Side-Chain Substitutions in a Minibinder for the Ankyrin-3 Death Domain

A surface that mixes exposed hydrocarbon with charged and polar groups poses a chemical problem: a binder must cover the greasy patches while compensating polar groups for the water they lose. The death domain of mouse Ankyrin-3 presents such a site, with leucines set among arginines, carboxylates and asparagine-bearing loops.

Target sequence: TDIRMAIVADHLGLSWTELARELNFSVDEINQIRVENPNSLISQSFMLLKKWVTRDGKNATTDALTSVLTKINRIDIVTLLEGPI

Starting minibinder, 81 residues: SNLPGETKEERRERIMREIARLRAINKEASRKFDELFPPLAELEAAGASDEELKNVIEEQDKEILAVQKEIRKLIEELMAQ

Predicted structure:
Amino acid sequence: TDIRMAIVADHLGLSWTELARELNFSVDEINQIRVENPNSLISQSFMLLKKWVTRDGKNATTDALTSVLTKINRIDIVTLLEGPI
Amino acid sequence: SNLPGETKEERRERIMREIARLRAINKEASRKFDELFPPLAELEAAGASDEELKNVIEEQDKEILAVQKEIRKLIEELMAQ
């Protein structure tokens, strides 16, 4: 899971906020992540994913992540996650 | 879809190269974003009001949406070939 989160965080760029909204994080929660991680979109993306895993526990599966990434049109990341890691 | 004469392995390698190119484009867009906008934590530490922070967040969101649209278009082109 850590390798999958690293791949996603490395490729999300500015799409991490769109992913966060699709994962039902509020605007306030997104802004907190921006403040806590001020100098790195990768760090912001990784913090989002860590918060998601903590919140959803066993339901924070690769399939759930793939479904959400597909909804925000990040098929490139889905391709990376489904191929050899 | 495959290019004429392309093997399955060659197609995979081509798609992975395009994904790497998209990653580089994403990194450059992120770098330009960081040049346009000071970190929100710096603005907050400098005493920015809630209204000022809200306005900066709104401007950031406009730029984020523009970049997301550009990346979506490139991904659609990749998936179409």

All structures and binding outcomes described here came from computation, not from experiment.

In the starting model, binder helix 1 lay against target His11, Leu14 and Leu80, helix 2 met target Arg34 and Pro38, and helix 3 reached from target Asn31 past Leu14 to Arg74. Each variant was made from, and compared with, the best design so far, called the incumbent. Residues belong to the binder unless marked as the target's.

(1) Ile19Arg/Leu22Arg/Phe33Tyr was predicted to diminish binding. On helix 1, Ile19 had rested against target Asp76, Thr79 and Leu80, Leu22 had grazed target Asp76, and Phe33 had covered target Leu14. The variant could not be placed reliably, so its contacts were unknown. Arginine might complement the aspartate, but the loss of nonpolar packing may have outweighed that attraction.

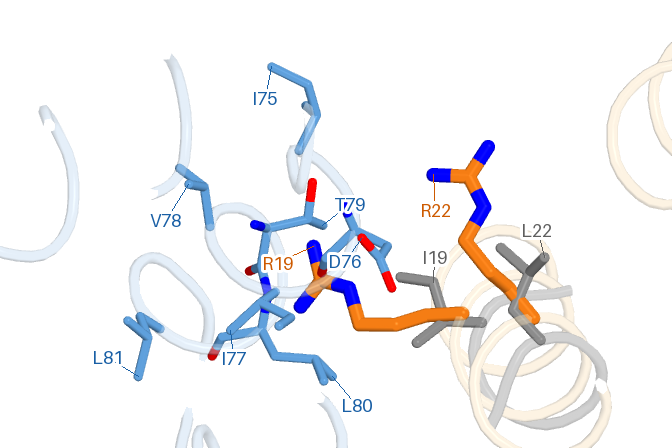
Ile19Arg/Leu22Arg overlaid on the incumbent's pose near target Asp76, Thr79 and Leu80, with old side chains gray, new ones orange and target residues blue. The close-ups each come from a single predicted structure, whose polar contacts are dashed; the text follows the consensus of the predictions, so the two can differ.

(2) With Ser30Leu/Glu63Lys/Val67Ile, computed binding went down. Ser30 on helix 1 had brushed target Gly13, Leu14 and Leu41. On helix 3, Val67 had touched target Leu14, while Glu63 had no lasting partner. No dependable pose emerged; larger side chains may have crowded that leucine.

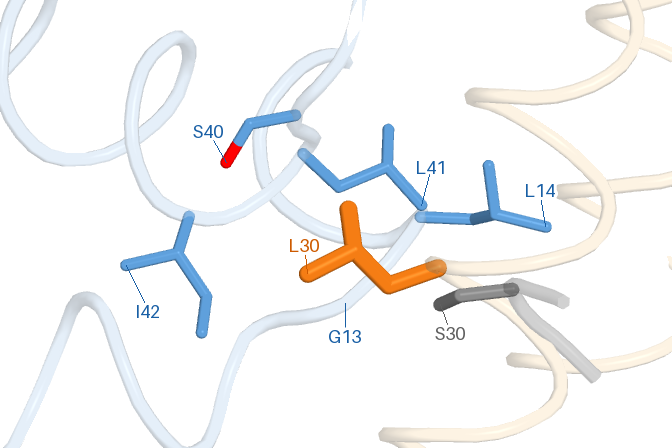
Ser30Leu overlaid on the incumbent's pose beside target Gly13, Leu14 and Leu41.

(3) Arg12Lys/Asp61Thr/Arg72Glu/Ile75Val was predicted to destabilize the complex. Arg12 had been peripheral, but on helix 3, Asp61 and Arg72 had formed salt bridges with target Arg34 and Glu18, respectively, and Ile75 had leaned on target Arg74 and Asp76. Removing complementary charges plausibly contributed, although the variant's placement was uncertain.

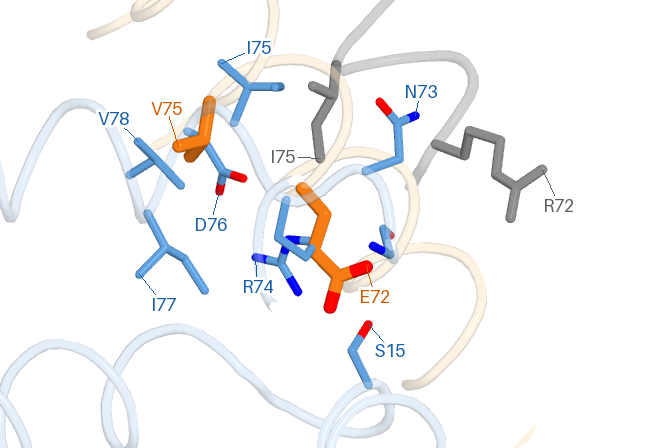
Arg72Glu/Ile75Val overlaid on the incumbent's pose near target Asn73, Arg74 and Asp76.

(4) Computed binding also fell with Gln60Ile/Asp61Met/Gln68Arg, all on helix 3. Gln60 had skimmed target Arg34, the salt-bridge partner of Asp61, and Gln68 had hydrogen-bonded to the backbone of target Leu14. Methionine cannot sustain an ion pair, but without a trustworthy pose or separate tests, no substitution could be singled out.

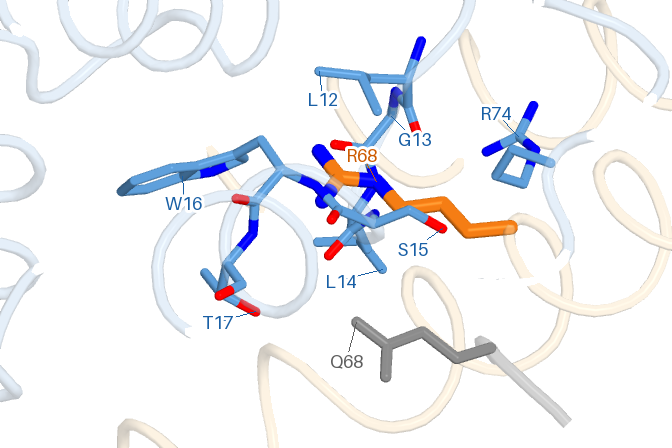
Gln68Arg overlaid on the incumbent's pose near target Leu14, Ser15 and Thr17.

(5) Ile19Leu/Asn26Arg/Lys27Arg/Pro39Leu was predicted to diminish binding. Asn26 had hydrogen-bonded to the backbone of target His11, Lys27 had engaged both backbone and carboxylate of target Asp10, and loop residue Pro39 had met target Pro38. The new geometry was unresolved. Bulkier arginines, or reshaped packing at position 19, may have spoiled the fit of helix 1.

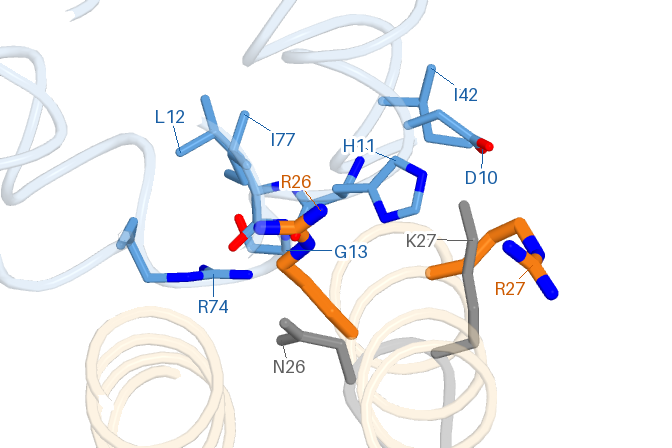
Asn26Arg/Lys27Arg overlaid on the incumbent's pose near target Asp10 and His11.

(6) For Arg23Tyr/Val67Thr/Arg72Glu, the prediction was a less stable complex. Arg23 and Arg72 had paired with target Asp10 and Glu18, respectively. The variant gave up those positive charges and put a hydroxyl where valine had met target Leu14. Either change could explain why it found no settled pose.

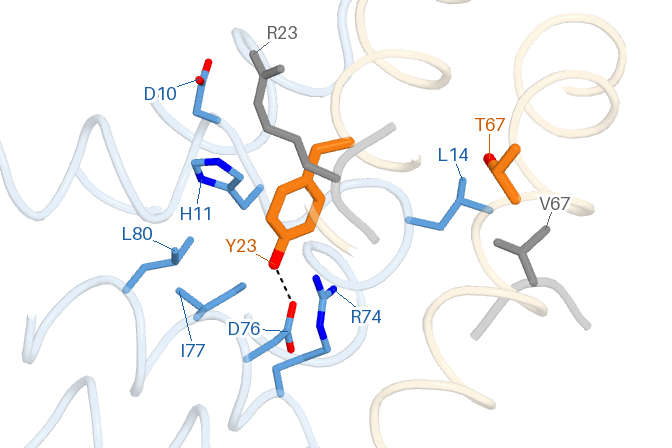
Arg23Tyr/Val67Thr with target Asp10, His11 and Leu14.

(7) Glu44Lys was predicted to boost binding, and the variant became the incumbent. On helix 2, glutamate had only grazed target Val35, and lysine made no persistent contact, while Asn26 lost its hydrogen bond to the backbone of target His11. These contacts did not explain the gain, though longer-range electrostatics may have contributed.

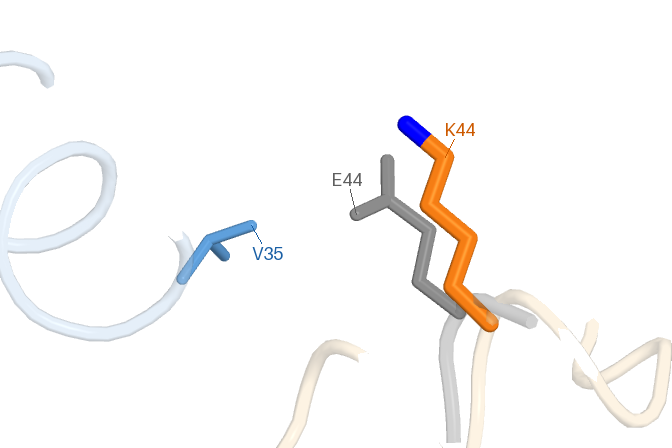
Glu44Lys beside target Val35.

(8) Computed binding dropped sharply with Lys27Met/Asp61Gln/Gln68Thr/Ile71Trp. The substitutions neutralized the partners of target Asp10 and Arg34, shortened a glutamine that had hydrogen-bonded to target Thr17 and the Leu14 backbone, and put a bulky indole where Ile71 had met target Arg74. No credible pose remained, perhaps because several disruptions coincided.

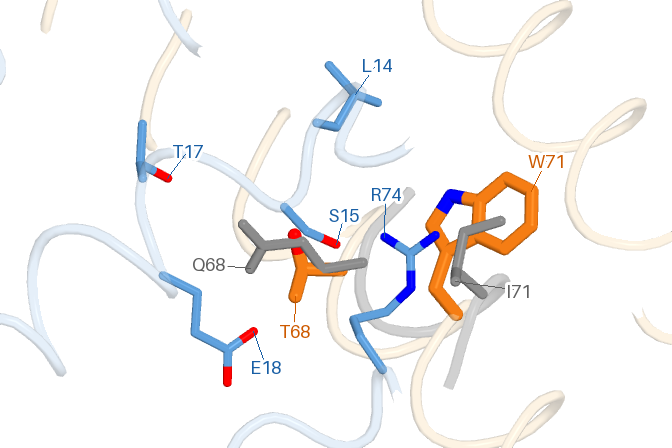
Gln68Thr/Ile71Trp with target Leu14, Thr17 and Arg74.

(9) Met16Ile/Ile19Tyr/Pro39Leu/Arg72Thr was predicted to destabilize the complex greatly. Met16 and Ile19 had covered target Leu80, Pro39 had touched target Pro38, and Arg72 had paired with target Glu18. Altered nonpolar shapes and a missing charge were plausible causes, but the variant's contacts could not be established.

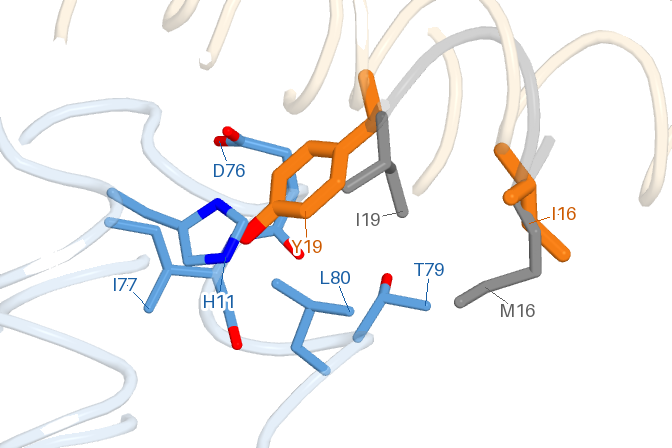
Met16Ile/Ile19Tyr overlaid on the incumbent's pose near target Asp76, Thr79 and Leu80.

(10) Phe33Tyr alone sent computed binding steeply down. Phenylalanine had lain against target Leu14, and adding just a hydroxyl left no reliable pose. Burying a hydroxyl is costly unless it finds a hydrogen-bond partner, which this arrangement may not have offered.

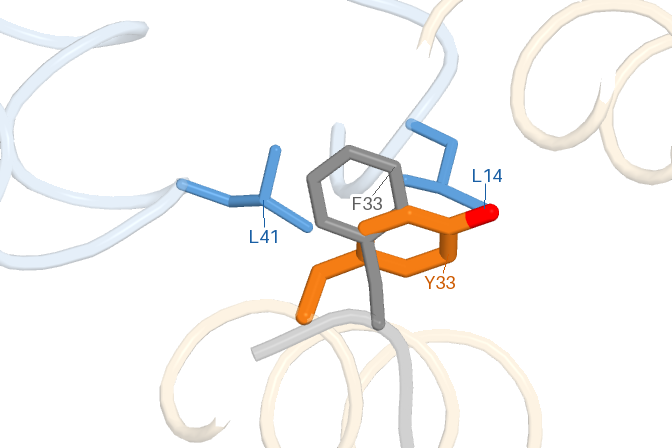
Phe33Tyr with target Leu14 and Leu41.

(11) Glu18Gln/Phe33Tyr/Asp34Glu/Gln68Arg was predicted to stabilize the complex greatly, and all four substitutions were carried forward. The binder shifted. Tyr33 kept the contact with target Leu14, added target Leu41 and hydrogen-bonded to target Arg34. Glu34 settled against target Leu41, which the shorter aspartate had scarcely reached, while position 18 still had no regular partner. Arg68 gave up glutamine's hydrogen bonds and lay on target Leu14, close to the like charge of target Arg34.

Elsewhere, Asn26 and Ser30 gained hydrogen bonds to target Ser15 and the Leu14 backbone, respectively, while Arg23 lost its salt bridge to target Asp10. The shift may have satisfied the tyrosine hydroxyl, which would explain the contrast with variant 10, but the gain belonged to the combination.

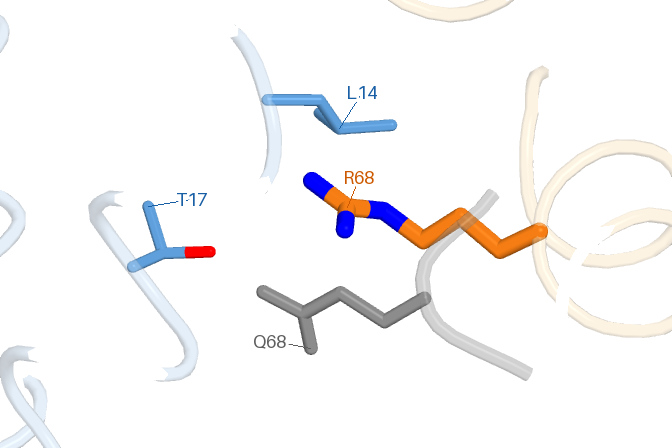
Gln68Arg near target Leu14 and Thr17, with the previous binder overlaid on the new pose.

(12) Ser30Lys/Tyr33Ile/Phe37Leu was predicted to diminish binding severely. Ser30 had sat against target Gly13, Tyr33 had spanned target Leu14, Leu41 and Arg34, and loop residue Phe37 had covered target Asn39, Ser40 and Leu41. Placement became uncertain. Lysine may have been too long, and the aliphatic replacements too small to stand in for rings.

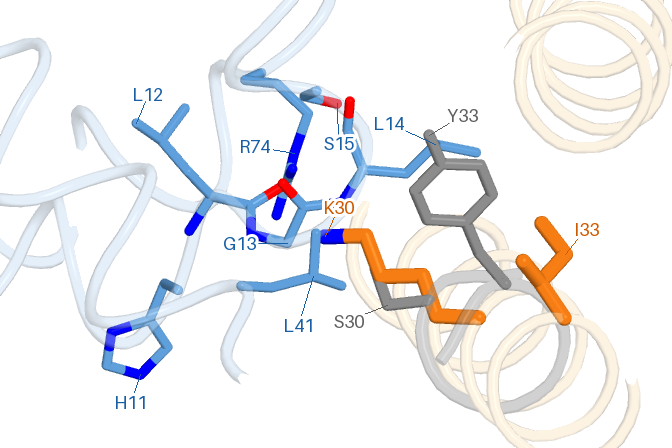
Ser30Lys/Tyr33Ile overlaid on the incumbent's pose near target Gly13, Leu14 and Leu41.

(13) A large fall in computed binding followed Ala41Arg/Ile57Thr/Asp61Pro. Ala41 had lightly touched target Pro38 and Asn39, while Ile57 and Asp61 had held target Arg34 by packing and charge, respectively. No pose was convincing. Proline removed the salt bridge and, lacking a backbone amide hydrogen, may also have distorted helix 3.

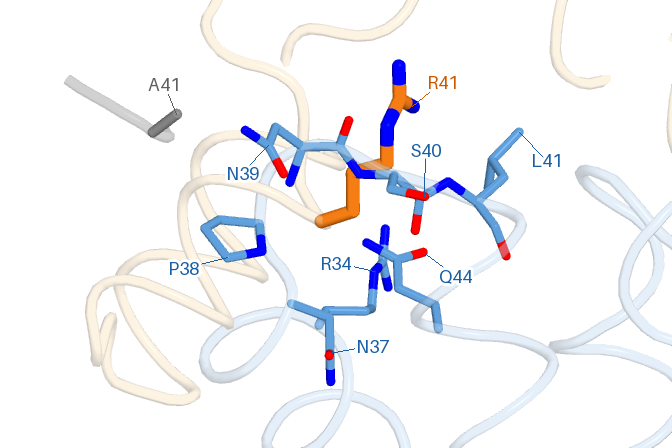
Ala41Arg overlaid on the incumbent's pose near target Arg34, Pro38 and Asn39.

(14) The reversion Lys44Glu was predicted to destabilize the complex strongly. In this incumbent, Lys44 had hydrogen-bonded to the backbone of target Val35 and rested on target Pro38. Glutamate, unable to donate that bond, merely skimmed both. Asp50 also lost its hydrogen bond to target Gln32, and Lys54 its salt bridge to target Asp28, suggesting that Lys44 helped seat this whole region.

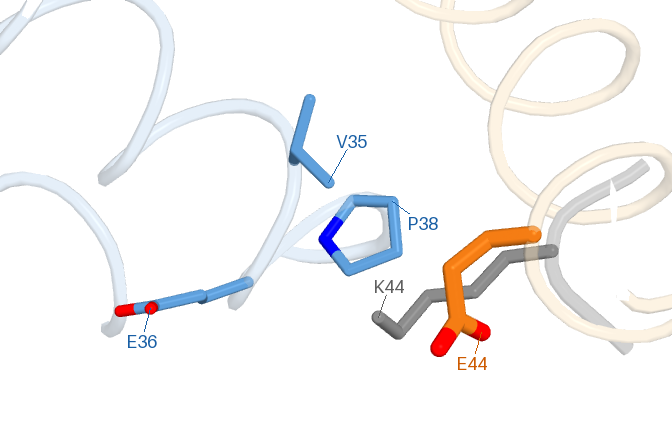
Lys44Glu with target Val35, Glu36 and Pro38.

(15) With Leu36Gly/Ala41Arg/Lys44Glu/Arg68Asp, computed binding went far down. Leu36 and Ala41 had made little or no target contact, but the variant repeated the reversion at position 44 and shortened the side chain through which Arg68 met target Leu14. Glycine may also have loosened helix 1. There was no secure pose to distinguish these effects.

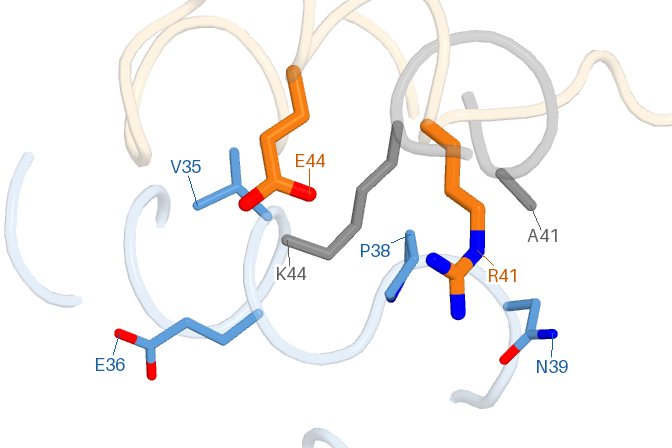
Ala41Arg/Lys44Glu overlaid on the incumbent's pose near target Val35, Pro38 and Asn39.

(16) Leu22His/Asn26Glu/Tyr33Arg was predicted to diminish binding greatly. Leu22 had leaned on target Asp76, and Asn26 had engaged target Ser15 and Arg74. The new contacts were indeterminate, but arginine at position 33 would remove the ring covering target Leu14 and Leu41 and might repel target Arg34.

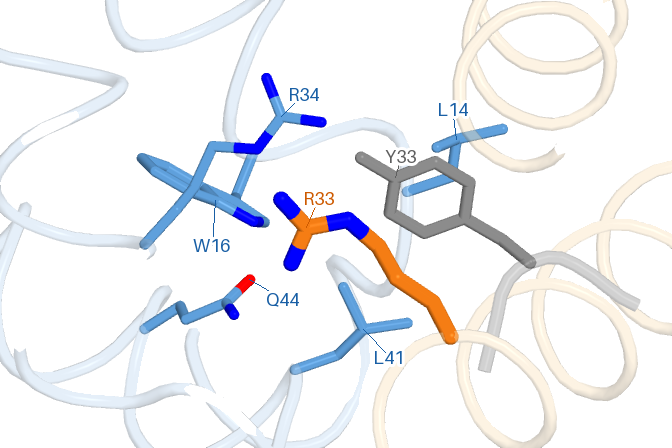
Tyr33Arg overlaid on the incumbent's pose near target Leu14, Arg34 and Leu41.

(17) Computed binding went up with Ile25Ala/Leu36Lys/Pro39Asp, which became the incumbent. None of these positions had been in sustained contact, and only Asp39 now was, nestling against target Pro38 and Asn39 and hydrogen-bonding to the latter's backbone. Carboxylates suit the exposed backbone amides of loops, but this substitution was not tested alone, and the pose shifted again. Arg23 and Glu34 gained hydrogen bonds to target Thr79 and the Leu41 backbone, respectively, while Asn26, Ser30 and Tyr33 lost theirs. The tyrosine's bond to target Arg34 therefore appeared dispensable in this pose.

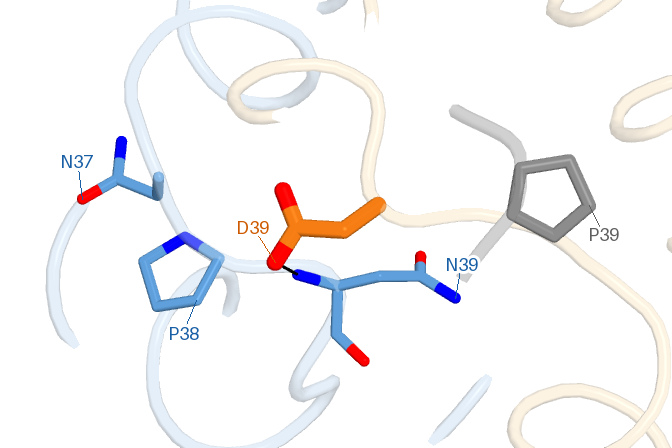
Pro39Asp near target Asn37, Pro38 and Asn39, with the previous binder overlaid on the new pose.

Variant 17 was the best design overall, with a confidently modelled interface and far better predicted binding than the start. It carried Glu18Gln/Ile25Ala/Phe33Tyr/Asp34Glu/Leu36Lys/Pro39Asp/Glu44Lys/Gln68Arg.

Final sequence: SNLPGETKEERRERIMRQIARLRAANKEASRKYEEKFPDLAELKAAGASDEELKNVIEEQDKEILAVRKEIRKLIEELMAQ

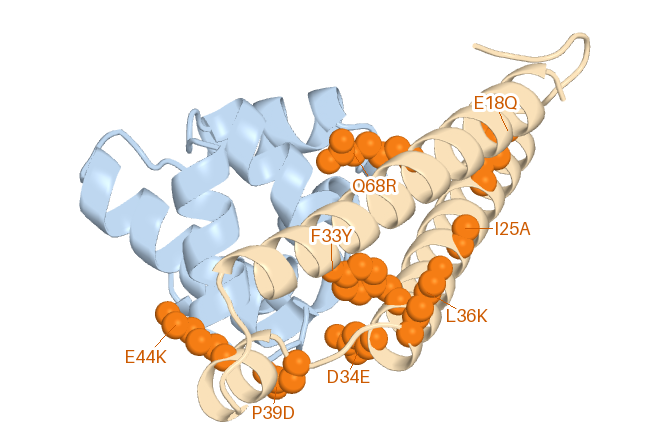
The final complex, with the target pale blue, the binder pale orange and side chains that differ from the start as orange spheres.

The predictions favored a largely nonpolar center: an aromatic ring at position 33 over target Leu14 and Leu41, supported by aliphatic Ile64 and Val67. On one flank, Ile19 and Leu22 lay against target Asp76, and Arg23 reached target Thr79 and Leu80. On the other, Leu40 and Ile57 bordered target Arg34. Polar complements completed the final model, with Asp61 pairing with target Arg34, Arg68 with target Glu18, and carboxylates at positions 34 and 39 accepting hydrogen bonds from the target backbone. The best-isolated preference was for lysine over glutamate at position 44, beside target Val35.

The predictions disfavored variants that removed the charge at position 61, enlarged Ser30, replaced Ile19 or abandoned the ring at position 33, although each such change came with others. Tyrosine at position 33 was favored only alongside other substitutions and a shifted pose, so even a small change at the center had to be judged with its neighbors.